Scientist: Which surface of Legionella glycoxylase does this minibinder cover?

Target: MSISNSNPFCWHELITPHLDQAKDFYTKLLGWQFIEHTINNSIYTMIIINDKEFGGIKQMTLDSASDSRAQWLSYLSVNNLNSILDQAKKLGAIIKTPMTAIGNYGHFAVITDPTGATVALWEPQSKCAMETQ

Starting binder: QYTFREMERQARQLIDDVQRLLKEAEEAGDEQRRRDLERLLSIARDFVKRIRKEAGSGDSREARQNAQRRLFRLFILYRLILN

Predicted complex (target, then binder):
Amino acid sequence: MSISNSNPFCWHELITPHLDQAKDFYTKLLGWQFIEHTINNSIYTMIIINDKEFGGIKQMTLDSASDSRAQWLSYLSVNNLNSILDQAKKLGAIIKTPMTAIGNYGHFAVITDPTGATVALWEPQSKCAMETQ
Amino acid sequence: QYTFREMERQARQLIDDVQRLLKEAEEAGDEQRRRDLERLLSIARDFVKRIRKEAGSGDSREARQNAQRRLFRLFILYRLILN
């Protein structure tokens, strides 16, 4: 009932072992710009389209490139992530990353759907939970 | 509904959380963590400054969605700090 009137996509992440090649490709093809952040000796690159943040690029480690393929990972905003994951498993999904908190700001998980596509699910901290006082 | 006021409140809470972690990093002598936290603090403060201007200029669904993506950026960077 309340699901059809919002855009559930909240972030898009390119996961690749070849950060510089990806930046070069999308700059030349689509004119994207980038802002890099280095945190914990890791680089996270923000994708800027028309002066707005669109998503990011996460560089894979090179020591395991054969274990993973470069992919786009979209984040879908959901309610009640725990229940959604239970349902996803019943529907044939594989949990790749279990429910994981980001501080007190929400939880995410990563699944592979029955067709083999990988997607992230994000549940932001509920307004009701934040209005405990 | 994710309002500009609620997004600002969450960003200010993030600033408070980062400031506590920064104090801990300073007390531990962890210079790399201190530098990372100071950078995130600067980005979060810039977000609050920008969203306060946007809240004064008008409210639209597109403007709120754009601000939500900027806020999600803060959460992604915060996750990198946490592990």

Colleague: Mostly strands. The binder's third helix lies across the target's W11, Y44, M46 and W122, its first meets loop residue Y105, and its second reaches H37 and I39. All structures and binding effects here are model predictions, and experiments might disagree.

Scientist: Imagine the starting binder with F75P, L77F and R79F. How does its affinity compare?

Colleague: Predicted affinity is far lower. F75 originally rests against the target's Y105 and W122, L77 against H37, I39 and M46, and R79 against I102 and F108. The variant has no reliable placement. Proline may disrupt the third helix, but its effect isn't isolated.

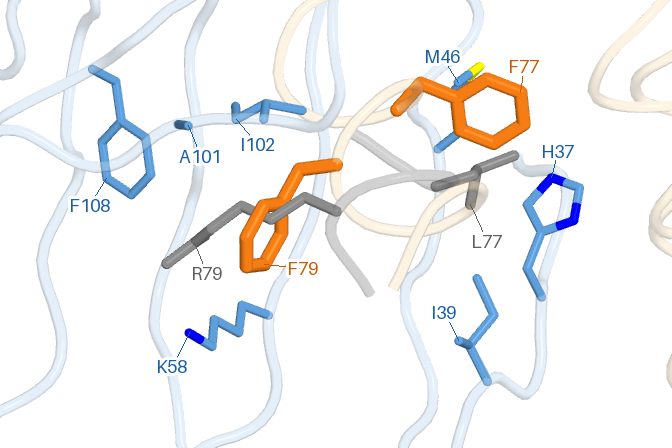
L77F and R79F near target H37, I39, I102 and F108, with old side chains gray, new ones orange and target residues blue. These views use one predicted model apiece and draw its polar contacts as dashes; a bond that most other predictions lack is treated as absent in the text.

Scientist: Do D17G, R69I and R73H tend to improve or spoil binding?

Colleague: They spoil it, according to the prediction. I69 touches the target's W11 and H73 hydrogen-bonds to H37, but the hydrogen bonds to Y105 and E53 from positions 17 and 69 disappear, as does R73's salt bridge to E53.

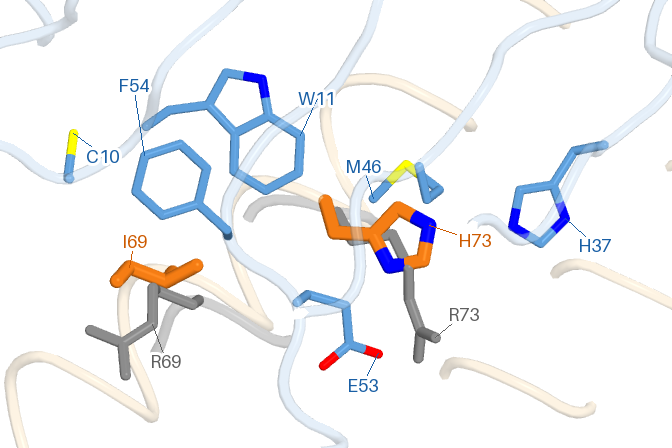
R73H and R69I beside target W11, H37, M46 and E53.

Scientist: Explain what D17L with F75W does.

Colleague: It greatly impairs predicted binding. L17 touches the target's Y105 without aspartate's hydrogen bond. W75 keeps phenylalanine's partners, though its larger ring may fit poorly.

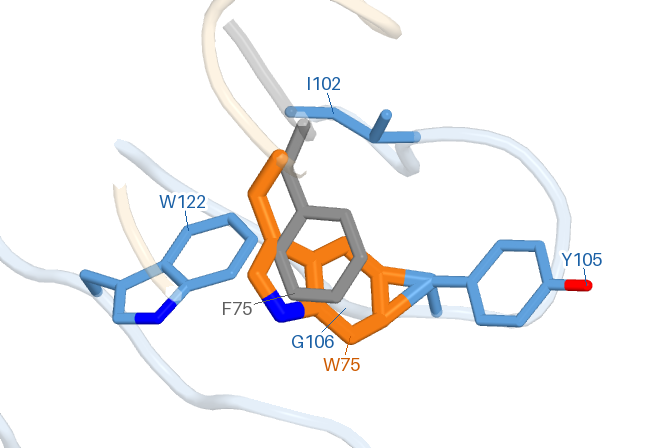
F75W beside target Y105 and W122.

Scientist: Do D17S and F75L make a better binder?

Colleague: No, a worse one is predicted. Serine preserves the hydrogen bond to the target's Y105, and leucine still meets Y105 and W122, so the contacts don't explain the decline.

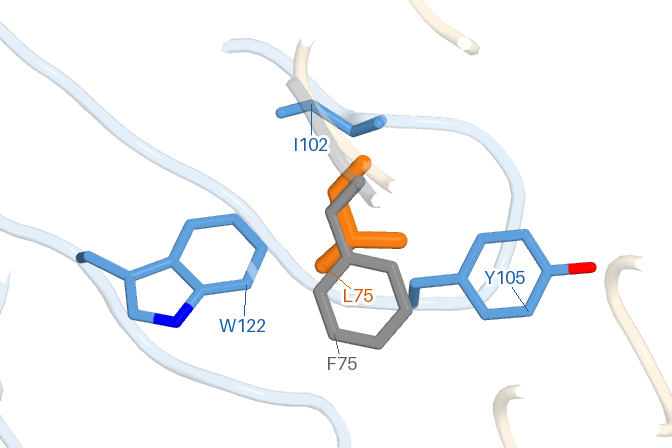
F75L with target I102, Y105 and W122.

Scientist: Suppose only Q13L, F75Y and Y78R differ from the running best. What happens to affinity?

Colleague: The computed affinity falls sharply. Y75 and R78 keep their partners, but L13 only grazes the target's Y105, and the binder's backbone hydrogen bonds to it from positions 13 and 14 vanish. I infer a looser hold on that tyrosine.

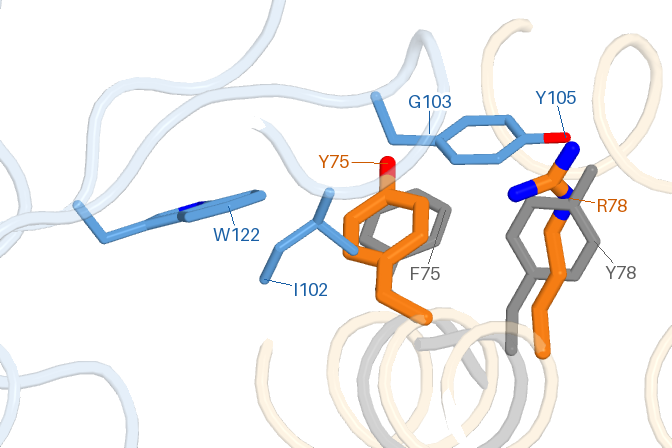
F75Y and Y78R near target Y105 and W122.

Scientist: Do Q10Y and Q13M help or hurt?

Colleague: Seemingly neither, in the prediction. Where Q10 only brushes the target's Y105, tyrosine reaches M130 and hydrogen-bonds to Q125's backbone. M13 retains Y105 and adds M130. The extra contacts bring no clear benefit, so the starting design stays.

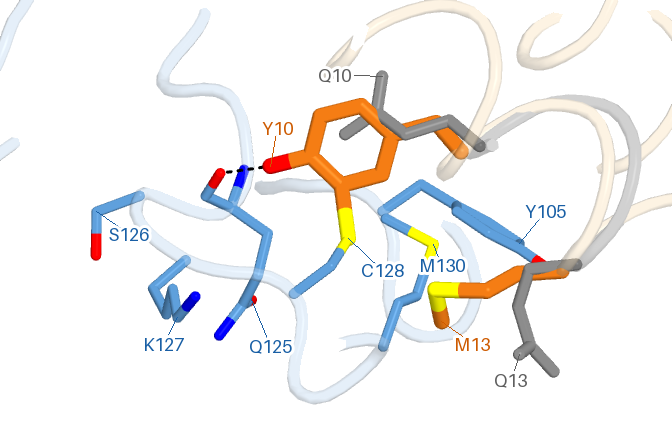
Q10Y and Q13M near target Y105, Q125 and M130.

Scientist: Explain the effect of D17M, R69V and F75H.

Colleague: Predicted binding is severely impaired. The original residues hydrogen-bond to the target's Y105 and E53 and cover W122. The variant finds no dependable arrangement, leaving the cause unresolved.

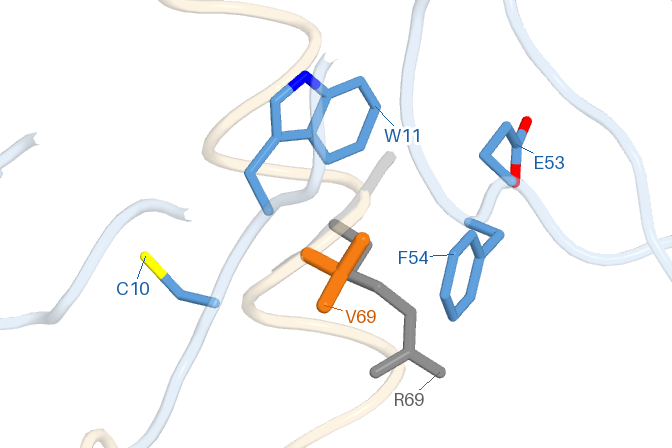
R69V with target W11, E53 and F54.

Scientist: Is the binder better with Q68R and L80M?

Colleague: Yes, in the prediction, and this becomes the running best. Both sit in the third helix. Q68 has no stable partner, whereas arginine hydrogen-bonds to the backbone of target N7. Flexible M80 keeps leucine's contacts with I39, Y44 and N40 and adds S42. Either replacement could be responsible.

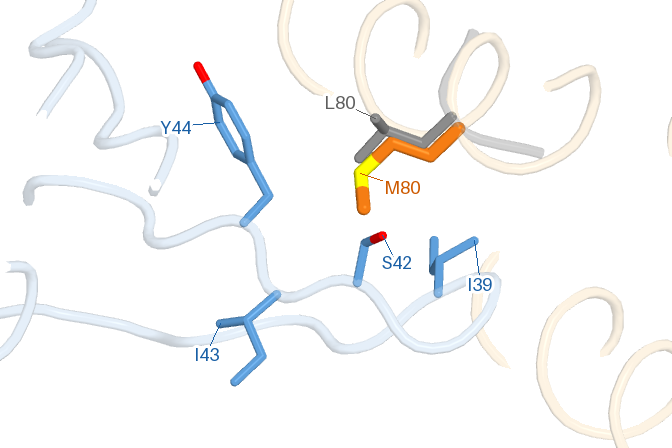
L80M beside target I39, S42 and Y44.

Scientist: Picture that design with D17E, I76V and R79Q. How does affinity compare?

Colleague: It is expected to be much lower. The longer E17 loses the hydrogen bond to target Y105, the smaller V76 loses W11, and Q79 loses F108. These losses plausibly add up.

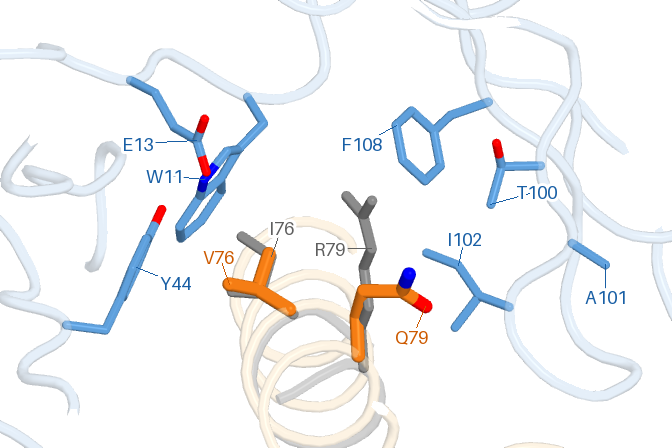
R79Q and I76V near target W11, Y44, I102 and F108.

Scientist: Tell me whether Y2I, D36E and R69G improve or spoil binding.

Colleague: They are predicted to spoil it. E36 keeps aspartate's contacts with target I39 and N40, but I2, near the binder's tip, leaves P124. G69 gives up packing on W11 and F54 and the hydrogen bond to E53, and glycine may also destabilize the helix.

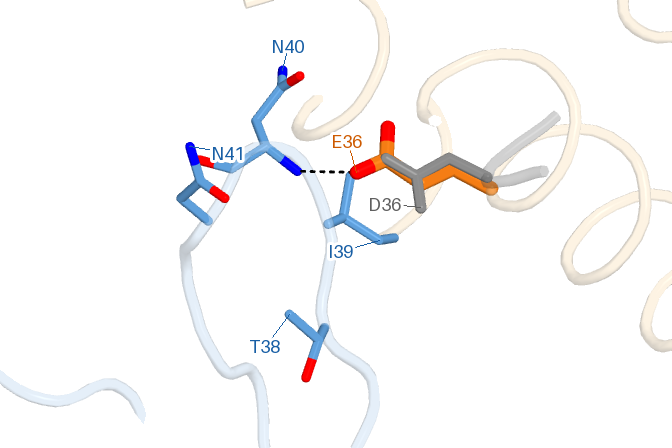
D36E beside target I39 and N40.

Scientist: What do Q10L, R61P and R73V do?

Colleague: They enhance modelled binding, and all are carried forward. L10 trades glutamine's hydrogen bond to target Q125 for packing on Y105 and M130. V73 gives up the E53 salt bridge but touches W11 alongside M46 and E53. P61 loses only a glancing contact with N5, while the binder's Q1 and Y2 gain K127. Nonpolar side chains may suit these hydrophobic patches, though no replacement is tested alone.

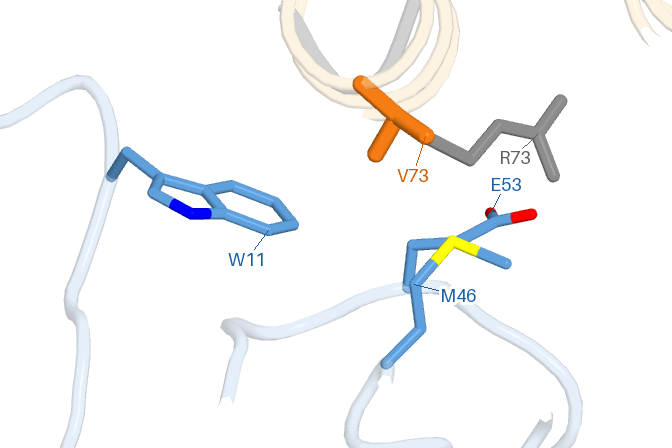
R73V against target W11, M46 and E53.

Scientist: Do R9W, Q13Y and M80Q make it a better binder?

Colleague: No, it is predicted to be about the same, so they aren't kept. W9 extends a faint contact with target M130 across Q125 to K127, Y13 shifts from Y105 to N104, and Q80 loses Y44 but hydrogen-bonds to S42. The binder's Q1 and Y2 release K127, so gains and losses may cancel.

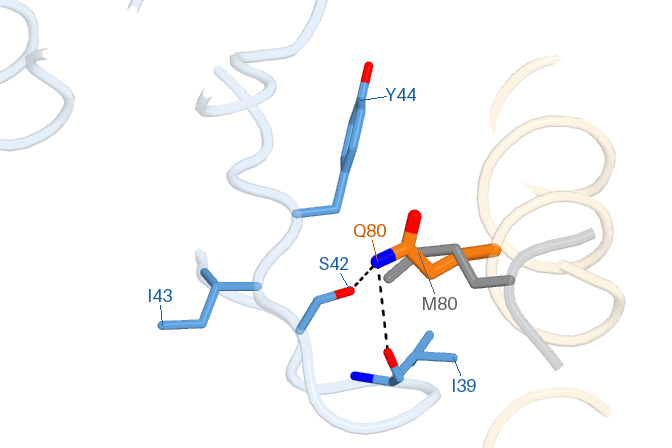
M80Q near target I39, S42 and Y44.

Scientist: Imagine the running best with F75I and L77E. Where does affinity go?

Colleague: Far lower, by prediction. I75 keeps target Y105 and W122 and adds I102, while E77 keeps H37 and I39 and hydrogen-bonds to H37. Contacts alone don't explain this. Losing the flat ring or putting a charge beside I39 may be costly.

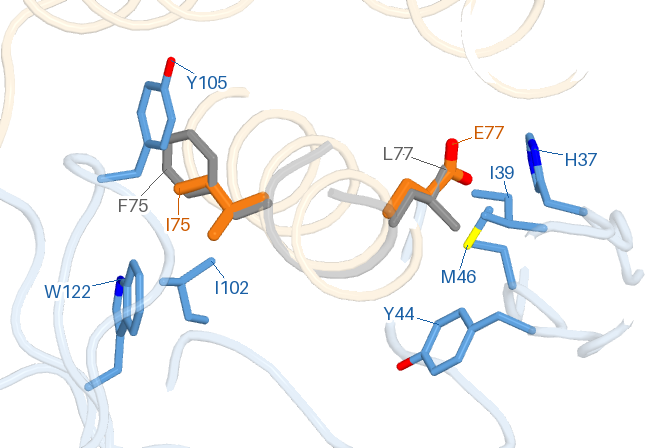
F75I and L77E near target H37, I39, Y105 and W122.

Scientist: Are Y2D, L77M and Y78R helpful or harmful?

Colleague: Very harmful to computed binding. M77 and R78 keep their partners, but D2 abandons tyrosine's contacts with target P124, Q125, K127 and M130. The binder's Q1 and E6 also lose K127, suggesting that this end comes loose.

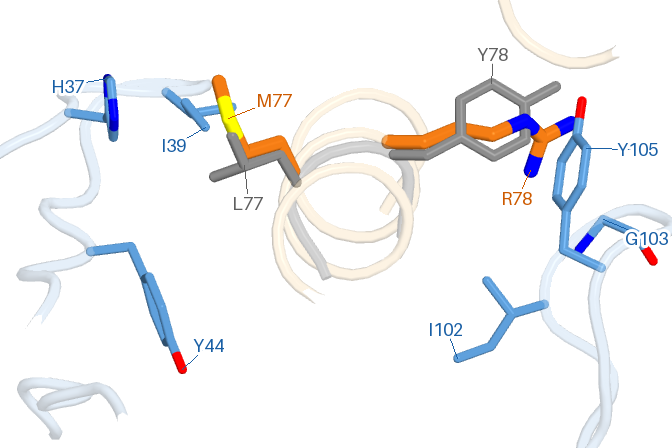
L77M and Y78R near target H37, I39 and Y105.

Scientist: Explain what D17N, F72N and V73H do.

Colleague: They strongly impair predicted binding. N17 still hydrogen-bonds to target Y105. F72 nestles against the target's W11, Y75 and W122, whereas asparagine keeps only W11 and adds a hydrogen bond to C10's backbone. H73 exchanges W11 and E53 for H37. Poorer coverage of the aromatic patch is a likely cause.

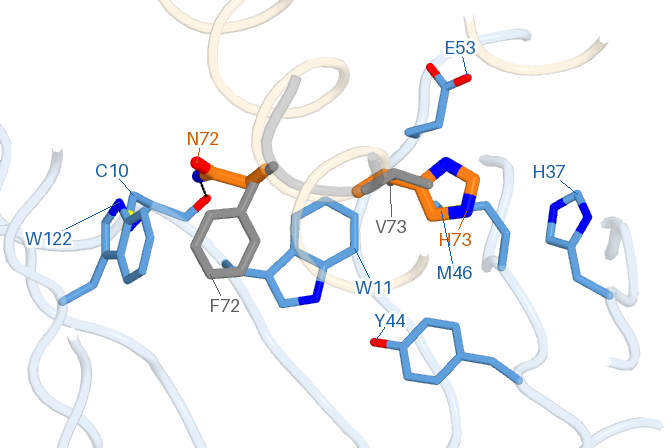
V73H and F72N near target W11, H37, M46 and W122.

Scientist: Do L77F and N83Q give a better binder?

Colleague: No, predicted binding is little different. F77 adds target Y44 and M46 to leucine's H37 and I39, and position 83, at the binder's end, still only skims N40. Phenylalanine seems tolerated, so the earlier variant containing it probably suffers from F75P or R79F.

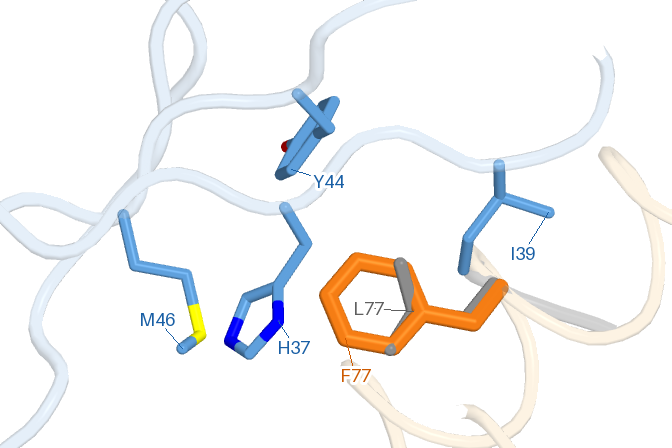
L77F beside target H37, I39, Y44 and M46.

Scientist: Which design is best overall?

Colleague: The one carrying Q10L, R61P, Q68R, R73V and L80M. It is predicted to bind far better than the start, with a confidently modelled interface, although R68's hydrogen bond to target N7 doesn't persist.

Final binder: QYTFREMERLARQLIDDVQRLLKEAEEAGDEQRRRDLERLLSIARDFVKRIRKEAGSGDSPEARQNARRRLFVLFILYRMILN

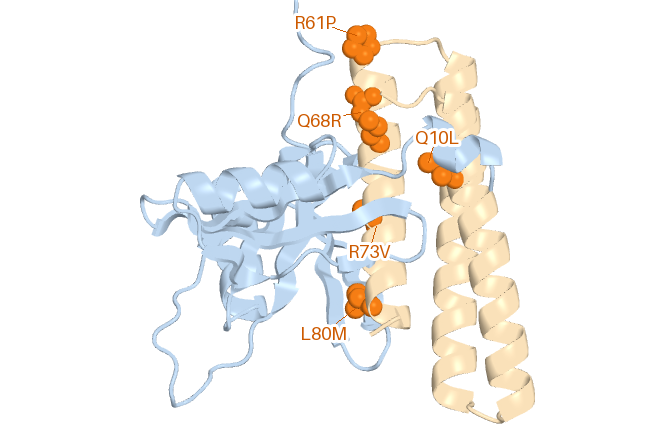
The final complex, with the target pale blue, the binder pale orange and side chains differing from the start as orange spheres.

Scientist: What does this target want from a binder?

Colleague: The predictions favor a largely hydrophobic third helix: phenylalanines at 72 and 75 against the target's W122, valine at 73 and isoleucine at 76 against W11, and leucine or phenylalanine at 77 with methionine at 80 against I39. Around target Y105, they favor the binder's L10, Y78 and hydrogen-bonding D17. At the edges, they favor keeping the binder's Y2 by P124 and K127, R69 over W11, and R79 against I102 and F108.

They disfavor proline or glycine within the third helix, polar residues at 72, histidine at 73 and charge at 77 or 78. Every variant altering the binder's D17 or F75 is predicted to bind worse, even with similar contacts. Since replacements always come in groups, these preferences for single positions remain inferences.